The target is the phytanoyl-CoA dioxygenase PhyH from a member of the Micromonosporaceae, and the chain shown may be only one domain of it. The binder is a small protein of four helices and a short strand.

Target sequence: MDHGEVGMLFLSAVDPGQGAQQPHFDAGVYPLPREVEAETNVIWALDDFTADNGATLVAPGSHRWAAARQPAADELVPVVMPAGHALVYSGRLWHAAGHNRSRATRRALICEHVLPWLRPADNHILATGVEGLRTIGPQLRRLTGVAMASEYLGLVAGRDSELWLTERP

Starting binder: MKEKLKKTFKEFLKSVGISEEEFENNPELQEVKKAIVEAIIEAMKKKKKLELPEDILKKFDKLMKKYVLDKLKDGDLVVLPNKDQ

The predicted pose of the binder on its target:
């Protein structure tokens, strides 16, 4: 499976008393048929994940469900794991941050890897800027999404994006 | 907080099968660990978005592809480490 490029990397925190998130699947942000495996994602526990502290809830096997099916509350199961462990999952998996009934914030590092022809959630091109993009190597540029995704996806004024970027006055 | 995050990232490395010897002999892993720990601390102290230098983000992505992403088989979810628990 092509795991794609890093599209988003962020710190997730669930504070004491924070209620459960509505269930979702990460690939649902794209206007694509649900059958498309648009991303592969990782949640790294920075704190212990427990049944009571806002651990991620998942609907096991839900990445295979038909488009109209949504999880019932009793189909969501907390991912209990110690700090340092990780959940690796398809972007089609139904999940949510759980309710944090504990007295401490639960933190995780979340990394999303998306197909290279999809726009990442973070706009790395703008965040890096043209001068920044010129100073990093081609592999790093690919992570921003500035590189051509195919022969014709990503052109700048009819030119290859990396040629346009590096061929300047 | 810093010591907790360092311990947590040591557990990450063990979870994906990176030995202590492999970590000690890999300056790239050490650099990435240090940068991520510092970025998390700064984001929490300043209540701002996590920010990593672009060269560190590249090194992190390379490590994720090498050690983590291929653990997902046939779309099934995986909790790492699986075999040590």
């Amino acid at each position: 499976m092509d795991h794609g490029e890093v599209g988003m990397l962020f710190l997730s925190a669930v504070d004491p008393g924070q209620g459960a998130q509505q269930p979702h699947f990460d690939a649902g942000v794209y206007p694509l048929p649900r059958e498309v495996e648009a991303e592969t994602n990782v949640i790294w526990a920075l704190d212990d994940f427990t049944a009571d502290n806002g651990a991620t809830l998942v609907a096991p096997g839900s990445h295979r469900w038909a488009a109209a099916r949504q999880p019932a509350a009793d189909e969501l199961v907390p991912v209990v794991m110690p700090a340092g462990h990780a959940l690796v999952y398809s972007g089609r998996l139904w999940h949510a941050a759980g309710h944090n009934r504990s007295r401490a914030t639960r933190r995780a590092l979340i990394c999303e890897h998306v197909l290279p022809w999809l726009r990442p959630a973070d706009n790395h091109i703008l965040a890096t800027g043209v001068e920044g993009l010129r100073t990093i190597g081609p592999q790093l540029r690919r992570l921003t999404g500035v590189a051509m995704a195919s022969e014709y996806l990503g052109l700048v004024a009819g030119r290859d994006s990396e040629l346009w970027l590096t061929e300047r006055p | 907080m810093k010591e907790k995050l360092k311990k947590t990232f040591k557990e990450f490395l063990k979870s994906v099968g990176i030995s202590e010897e492999e970590f000690e002999n890999n300056p790239e892993l050490q650099e990435v660990k240090k940068a991520i720990v510092e970025a998390i601390i700064e984001a929490m102290k300043k209540k701002k978005k996590l920010e990593l230098p672009e060269d560190i983000l590249k090194k992190f992505d390379k490590l994720m592809k090498k050690y983590v992403l291929d653990k997902l088989k046939d779309g099934d979810l995986v909790v790492l480490p699986n075999k040590d628990q």

The site is a largely nonpolar sheet on the target, with V6, L9, F10, L11, V42, W44, L109 and C111 exposed and charged or polar residues such as H3, D47 and R107 around it. The binder's helix 1 lies near the target's W44, L46, A83 and G84. Helix 3 sits by L11, L46 and R107, and helix 4 crosses the sheet. The binder's final strand pairs, backbone to backbone, with the target strand holding A86 and V88.

No laboratory measurements stand behind this: the structures are models, and every effect on binding is a computed prediction. Each mutant is built on the best design so far and compared with it.

## V16→I, L69→G and D76→P

V16→I, L69→G and D76→P together: probably a far worse binder. The best design so far stays as it is.

Before the change, the binder's V16, in helix 1, has no steady contact with the target. L69, in helix 4, rests against the target's H3 and H113, and its backbone H-bonds to H3. D76, in the loop before the strand, H-bonds to the target's H63 and forms a salt bridge with R64. The mutant gives no reliable docked model, so its contacts can't be read. Losing D76's charge and L69's nonpolar side chain may both hurt, but the mutations aren't separated.

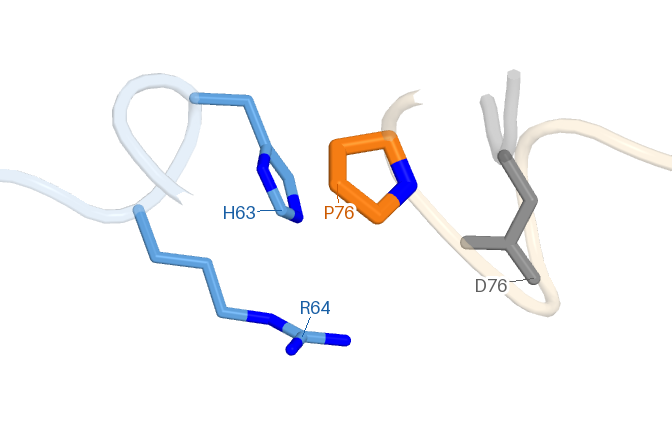
Close-up of the binder's D76→P, with the old side chain in gray, the new one in orange, and the target's H63 and R64 in blue. Throughout, dashed lines are the polar contacts of just the one model drawn; only those that persist from model to model count as bonds in the text.

## F9→L

On this prediction, F9→L would make binding weaker. The mutation is not kept.

The binder's F9 is in helix 1 and has no steady contact with the target in the starting model. Leucine is also nonpolar, but smaller and not aromatic. The mutant's placement on the target is too uncertain to interpret, so the contacts don't explain the result.

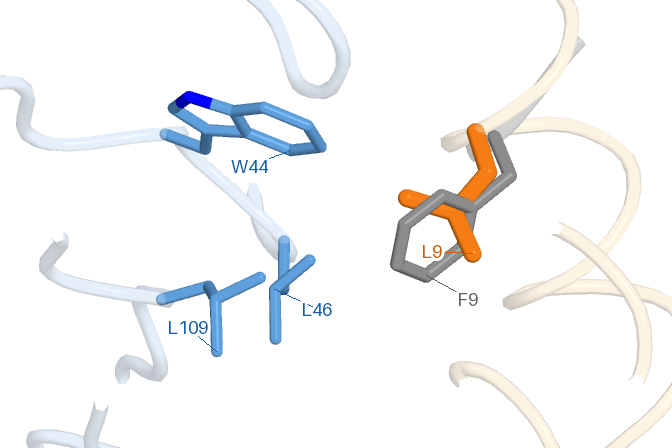
Close-up of the binder's F9→L near the target's W44, L46 and L109.

## M44→I

The short version for M44→I: likely better binding. It becomes part of the best design so far.

The binder's M44, in helix 3, lies against the target's L11 and R107. I44 keeps the contact with R107 but gives up L11. Elsewhere, the binder's L72 now reaches the target's S90 and L77 reaches Y89, while D76 loses its H-bond to H63. One possible reason is that the shorter, still nonpolar isoleucine suits this edge and lets the binder settle slightly differently.

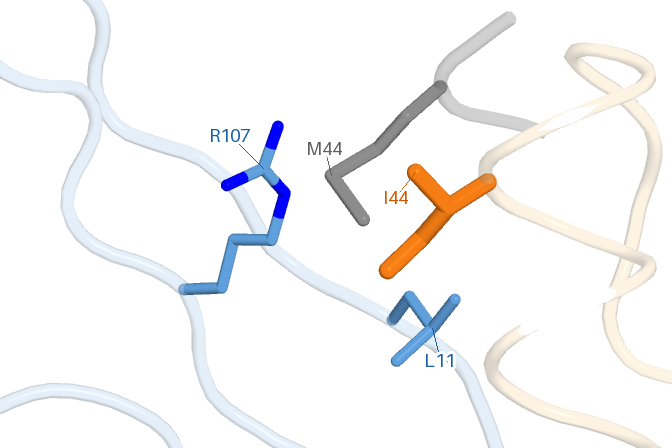
Close-up of the binder's M44→I beside the target's L11 and R107.

## K73→P and D76→N

Computed for K73→P with D76→N: much weaker binding to the target. The best design so far is unchanged.

The binder's K73 has no steady target contact. Its neighbor D76 now H-bonds to the backbone of the target's G61, lies against H63 and pairs backbone to backbone with S90. With both mutations, the model no longer places the binder with confidence. Each mutation removes a charge from the loop, which may matter, but the pair can't show which change does the damage.

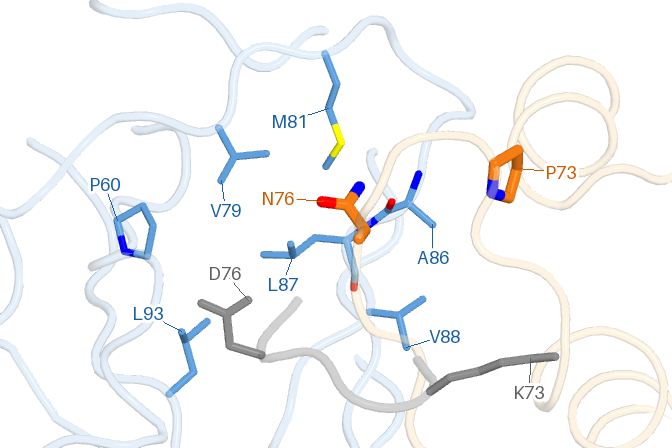
Close-up of the binder's K73→P and D76→N, with the mutant laid onto the earlier design's pose, near the target's P60, V79, M81, A86, L87, V88 and L93.

## E11→K and M64→Q

E11→K and M64→Q together: probably a better binder. Both mutations are carried forward.

In helix 1, the binder's residue 11 lies against the target's G84 both before and after. In helix 4, M64 touches the target's V42, C111 and H113. Q64 leaves V42, keeps C111, and H-bonds to W44 and H113. The binder's F12 also gains A45 and L46, and V16 gains W44. Glutamine's polar side chain probably suits the H-bonding groups of W44 and H113, though E11→K may share the credit.

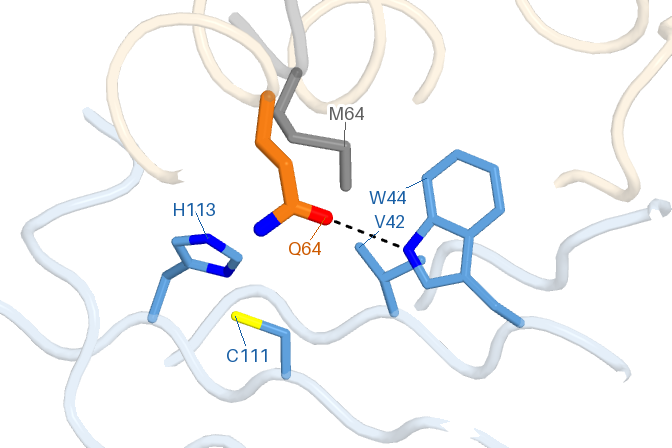
Close-up of the binder's M64→Q among the target's V42, W44, C111 and H113.

## K11→I, I36→L and L50→R

On this prediction, K11→I, I36→L and L50→R would make binding much weaker. None is kept.

I11 still lies against the target's G84, and L36, in helix 3, makes fuller contact with L109 than I36 does. The clear local loss is at loop residue 50: the binder's leucine rests on the target's L9 and F10, while arginine only grazes F10. The binder's S15 also loses its H-bond to the backbone of G84. A charged side chain probably suits the nonpolar L9–F10 patch poorly, but the three mutations come as a set.

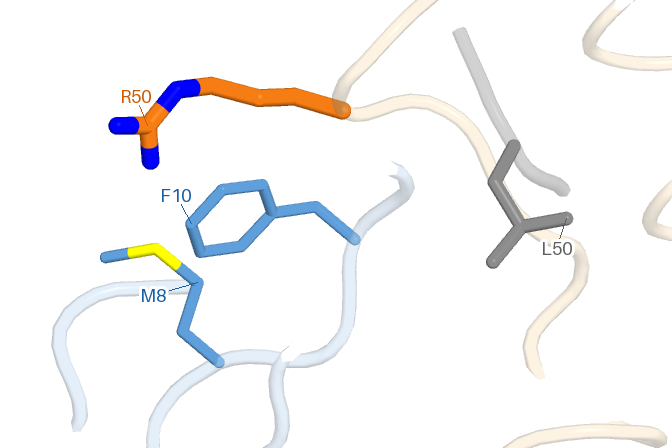
Close-up of the binder's L50→R near the target's M8 and F10, with the old binder laid onto the new pose.

## K4→H, K49→D and D70→W

The short version for K4→H, K49→D and D70→W: likely much worse binding. The best design so far stands.

The binder's K4, in helix 1, forms a salt bridge with the target's D47. D70, in helix 4, H-bonds to the target's H3, and K49 has no steady contact. The mutant can't be docked dependably in the model. Tryptophan replaces a small acid with a large, mostly nonpolar group, and K4→H weakens a positive charge facing D47. Either could contribute; the set doesn't tell them apart.

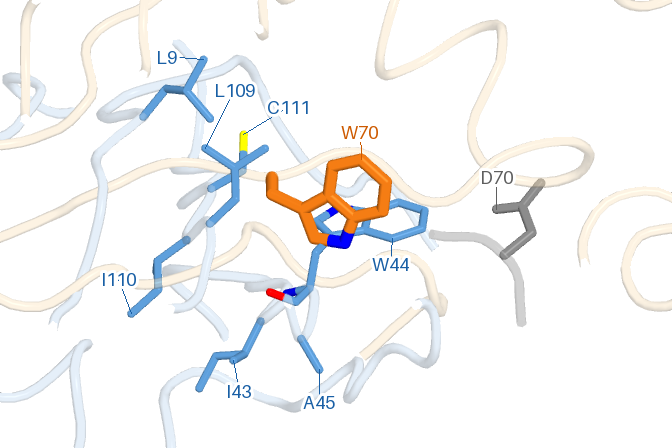
Close-up of the binder's D70→W, with the mutant laid onto the earlier design's pose, and the target's L9, I43, W44, A45, L109, I110 and C111.

## F60→A

Computed for F60→A: much weaker binding to the target. The mutation is dropped.

The binder's F60 sits in helix 4, over the middle of the sheet, against the target's L9 and C111. Alanine is nonpolar too, but far smaller. No trustworthy pose remains for the mutant. Because this mutation is alone, the predicted loss belongs to it, and the likely reason is the missing bulk of the aromatic ring.

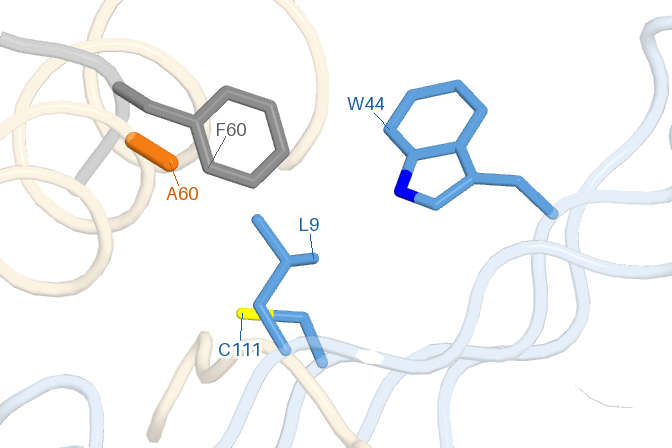
Close-up of the binder's F60→A, with the mutant laid onto the earlier design's pose, beside the target's L9, W44 and C111.

## I44→Q

I44→Q: probably a neutral change. The best design so far keeps I44.

The binder's I44 lies against the target's R107. Q44 stays there and adds an H-bond to R107, while the binder's F60 gains contact with the target's W44 and L109. These additions bring no predicted gain. Perhaps the new polar contact only offsets the nonpolar character lost with isoleucine.

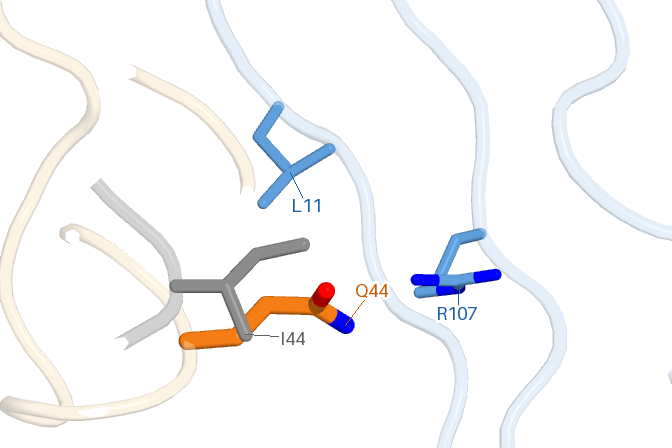
Close-up of the binder's I44→Q beside the target's L11 and R107.

## D55→N, D61→A and L77→Y

On this prediction, D55→N, D61→A and L77→Y would make binding stronger. All three are carried forward.

In helix 4, N55 makes only glancing contact with the target's I136 and L140. D61 lies against V6 but close to the like-charged E5; A61 keeps V6 and removes the clash of charges. In the strand, the binder's L77 touches the target's V58, L87, Y89 and L93, and Y77 keeps them all and adds P60. The binder's K65 trades its salt bridge with E5 for one with D2. Less repulsion and a larger aromatic side chain are both plausible reasons, but neither is isolated.

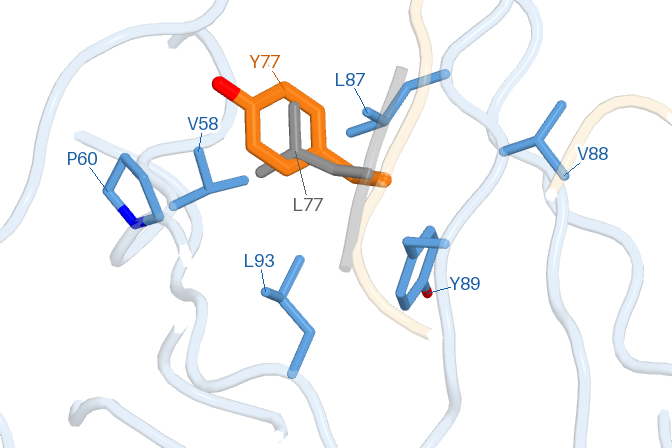
Close-up of the binder's L77→Y among the target's V58, P60, L87, V88, Y89 and L93.

## D76→W

The short version for D76→W: likely much worse binding. D76 stays in the best design so far.

The binder's D76 H-bonds to the backbone of the target's G61, lies against H63 and pairs with S90 through its backbone. W76 gives these up and lies against V58, L87, Y89 and L93, residues that Y77 also touches. The binder's S15 loses its H-bond to the backbone of G84, and V68 loses V42 and W44. This single mutation suggests that added nonpolar contact doesn't repay the lost polar ones.

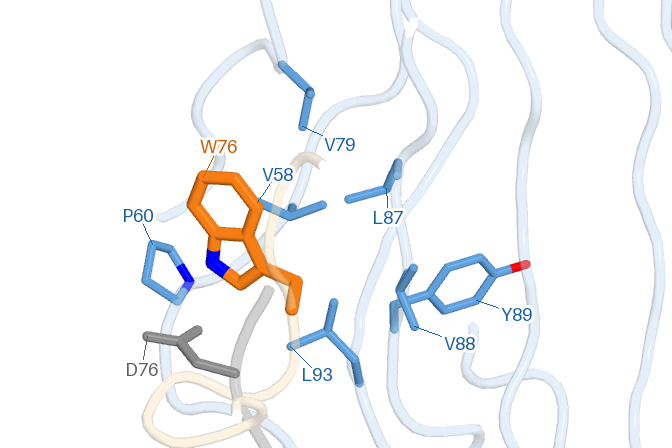
Close-up of the binder's D76→W near the target's V58, P60, V79, L87, V88, Y89 and L93, with the old binder laid onto the new pose.

## K11→Q, I40→K and D76→E

Computed for K11→Q, I40→K and D76→E: much weaker binding to the target. None is kept.

Q11 loses steady contact with the target's G84. In helix 3, K40 still touches L46 and adds an H-bond to its backbone and a salt bridge with D47. E76 keeps D76's H-bonds and its place by H63, and adds P60. Meanwhile the binder's F12 loses A45 and L46, and S15 loses its H-bond to G84's backbone. The contacts at 40 and 76 don't explain so large a drop; the disturbance around helix 1 may be part of it.

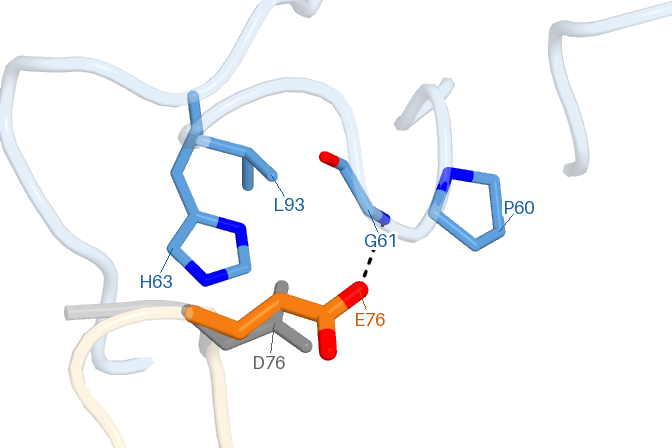
Close-up of the binder's D76→E near the target's P60, G61, H63 and L93.

## L63→F

L63→F: probably a better binder. The mutation joins the best design so far.

The binder's L63, in helix 4, has no steady contact with the target. F63 reaches W44, and the binder's F60 and Q64 now lie against W44 as well. There are costs: K65 leaves G4, and the backbone H-bonds from D74 to H63 and from G75 to S90 disappear. The larger aromatic side chain probably helps by covering W44, itself a large aromatic residue.

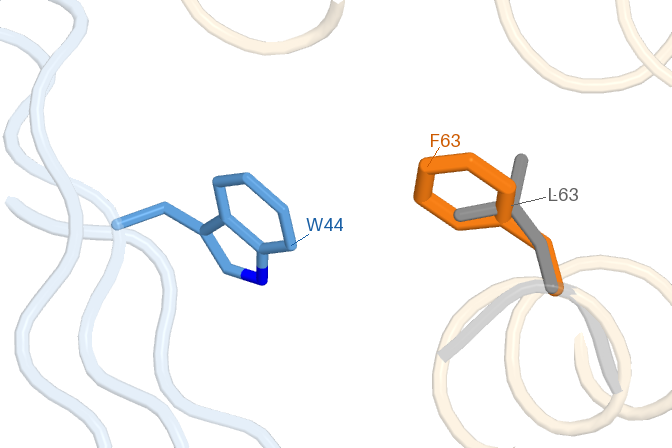
Close-up of the binder's L63→F beside the target's W44.

## D76→L and Y77→I

On this prediction, D76→L and Y77→I would make binding much weaker. The best design so far is unchanged.

L76 loses the H-bonds to the target's G61 and S90 and is left with faint contact at H63, V88 and Y89. I77 keeps V58, L87 and L93 but loses P60 and Y89. The binder's F60, F63 and Q64 also come away from W44. Leucine can't replace aspartate's polar side chain, and isoleucine is smaller than tyrosine; both may matter, in proportions this pair can't reveal.

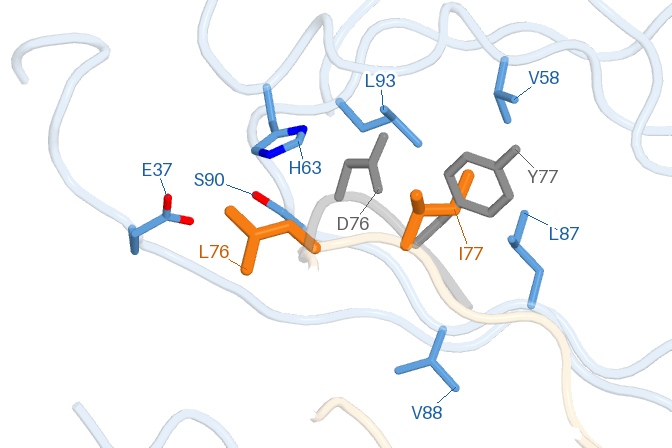
Close-up of the binder's D76→L and Y77→I near the target's E37, V58, H63, L87, V88, S90 and L93.

## K11→E and Q64→M

The short version for K11→E and Q64→M: likely worse binding. K11 and Q64 stay.

This mutant restores the starting residues at both positions. E11 has only faint contact with the target's A83 and G84. M64 regains V42 and keeps H113, but loses the H-bonds to W44 and H113 and the contact with C111. The binder's F12 loses A45 and L46, and V16 loses W44. The lost polar partner at 64 is a likely factor, though K11→E may add to it.

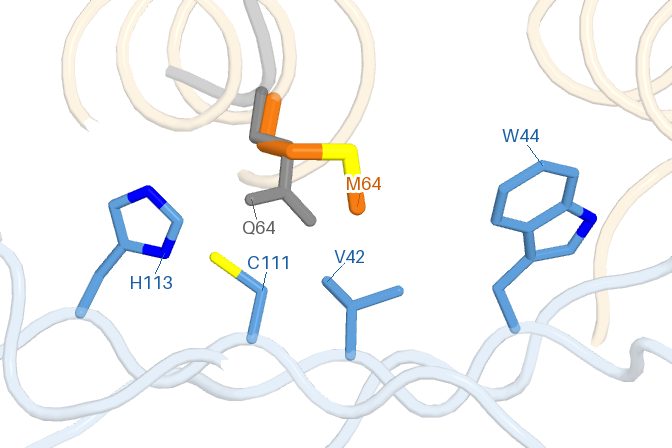
Close-up of the binder's Q64→M among the target's V42, W44, C111 and H113.

## K4→M, E54→Y and Q64→M

Computed for K4→M, E54→Y and Q64→M: weaker binding to the target. None is carried forward.

M4 loses the salt bridge with the target's D47. In helix 4, E54 H-bonds to H124 and lies against A127; Y54 instead H-bonds to E5 and to L143's backbone, and touches H124, L143 and T144. M64 again loses its H-bonds to W44 and H113. Y54's new contacts evidently don't make up for the rest in this prediction. The uncharged M4 can't pair with D47, which may be one cause among several.

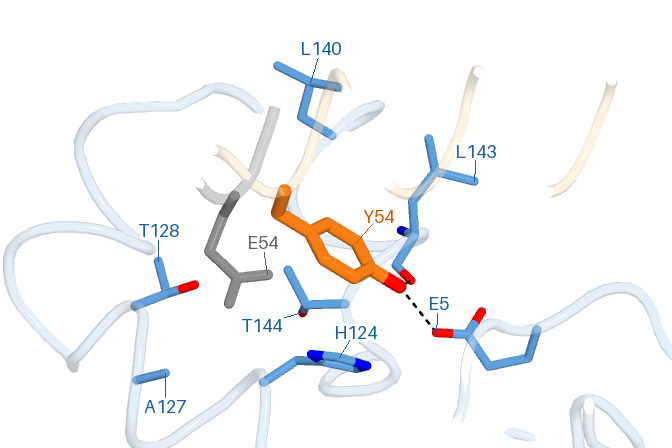
Close-up of the binder's E54→Y among the target's E5, H124, A127, T128, L140, L143 and T144.

## V16→W, E54→N and D70→Y

V16→W, E54→N and D70→Y together: probably a far worse binder. The best design so far stays as it is.

The binder's V16 lies against the target's W44, but W16 finds no steady contact. N54 keeps A127 and loses the H-bond to H124. Y70 loses D70's H-bond to H3. The binder's F63 also leaves W44, and V68 leaves V42. Oversized side chains at 16 and 70 are a plausible cause, but the three mutations can't be ranked.

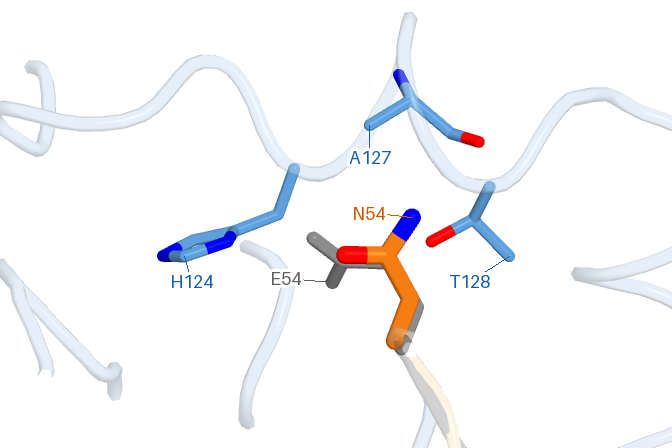
Close-up of the binder's E54→N near the target's H124, A127 and T128.

## The overall best

The overall best is the design carrying M44→I, E11→K, M64→Q, D55→N, D61→A, L77→Y and L63→F. It is predicted to bind far better than the starting design, and its modelled interface is confident.

Final binder: MKEKLKKTFKKFLKSVGISEEEFENNPELQEVKKAIVEAIIEAIKKKKKLELPENILKKFAKFQKKYVLDKLKDGDYVVLPNKDQ

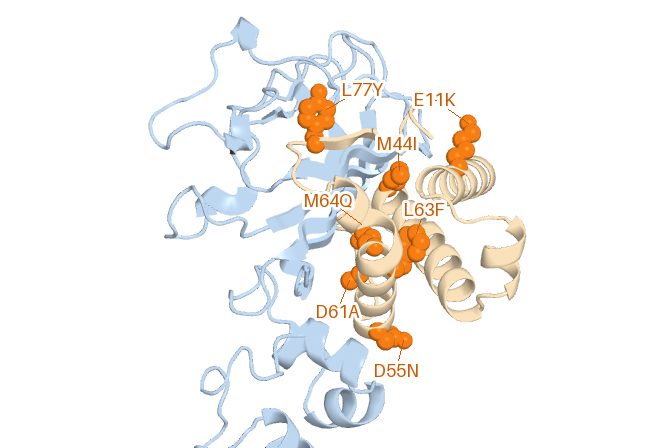
The whole final complex, with the target in pale blue, the binder in pale orange, and the side chains that differ from the start as orange spheres.

## What this target wants from a binder

The predictions favor a nonpolar, partly aromatic helix 4 over the target's sheet. F60 should stay large, and phenylalanine at 63 helps cover W44; both lessons come from single mutations. At 64, glutamine is favored for its H-bonds to W44 and H113, although methionine was only compared alongside other changes. Alanine at 61 avoids a negative charge beside E5, with the same caution.

At the edges, polar residues should match their partners. D76 is best kept: tryptophan alone is predicted to be much worse, and the other replacements fail in combination. K4 facing D47, E54 facing H124 and D70 facing H3 also look worth keeping, on less certain evidence. Position 44 accepts isoleucine or glutamine about equally, with isoleucine favored over methionine. At 77, a broad tyrosine is favored over leucine or isoleucine, though never tested alone.

Avoid shrinking F60, putting a charge at 50 against L9 and F10, or forcing bulk into 16 or 70; the last two cautions rest on combined mutations. Keep F9 too, even though its contacts don't show why. Above all, new contacts aren't enough: several mutants gain them and are still predicted to bind worse.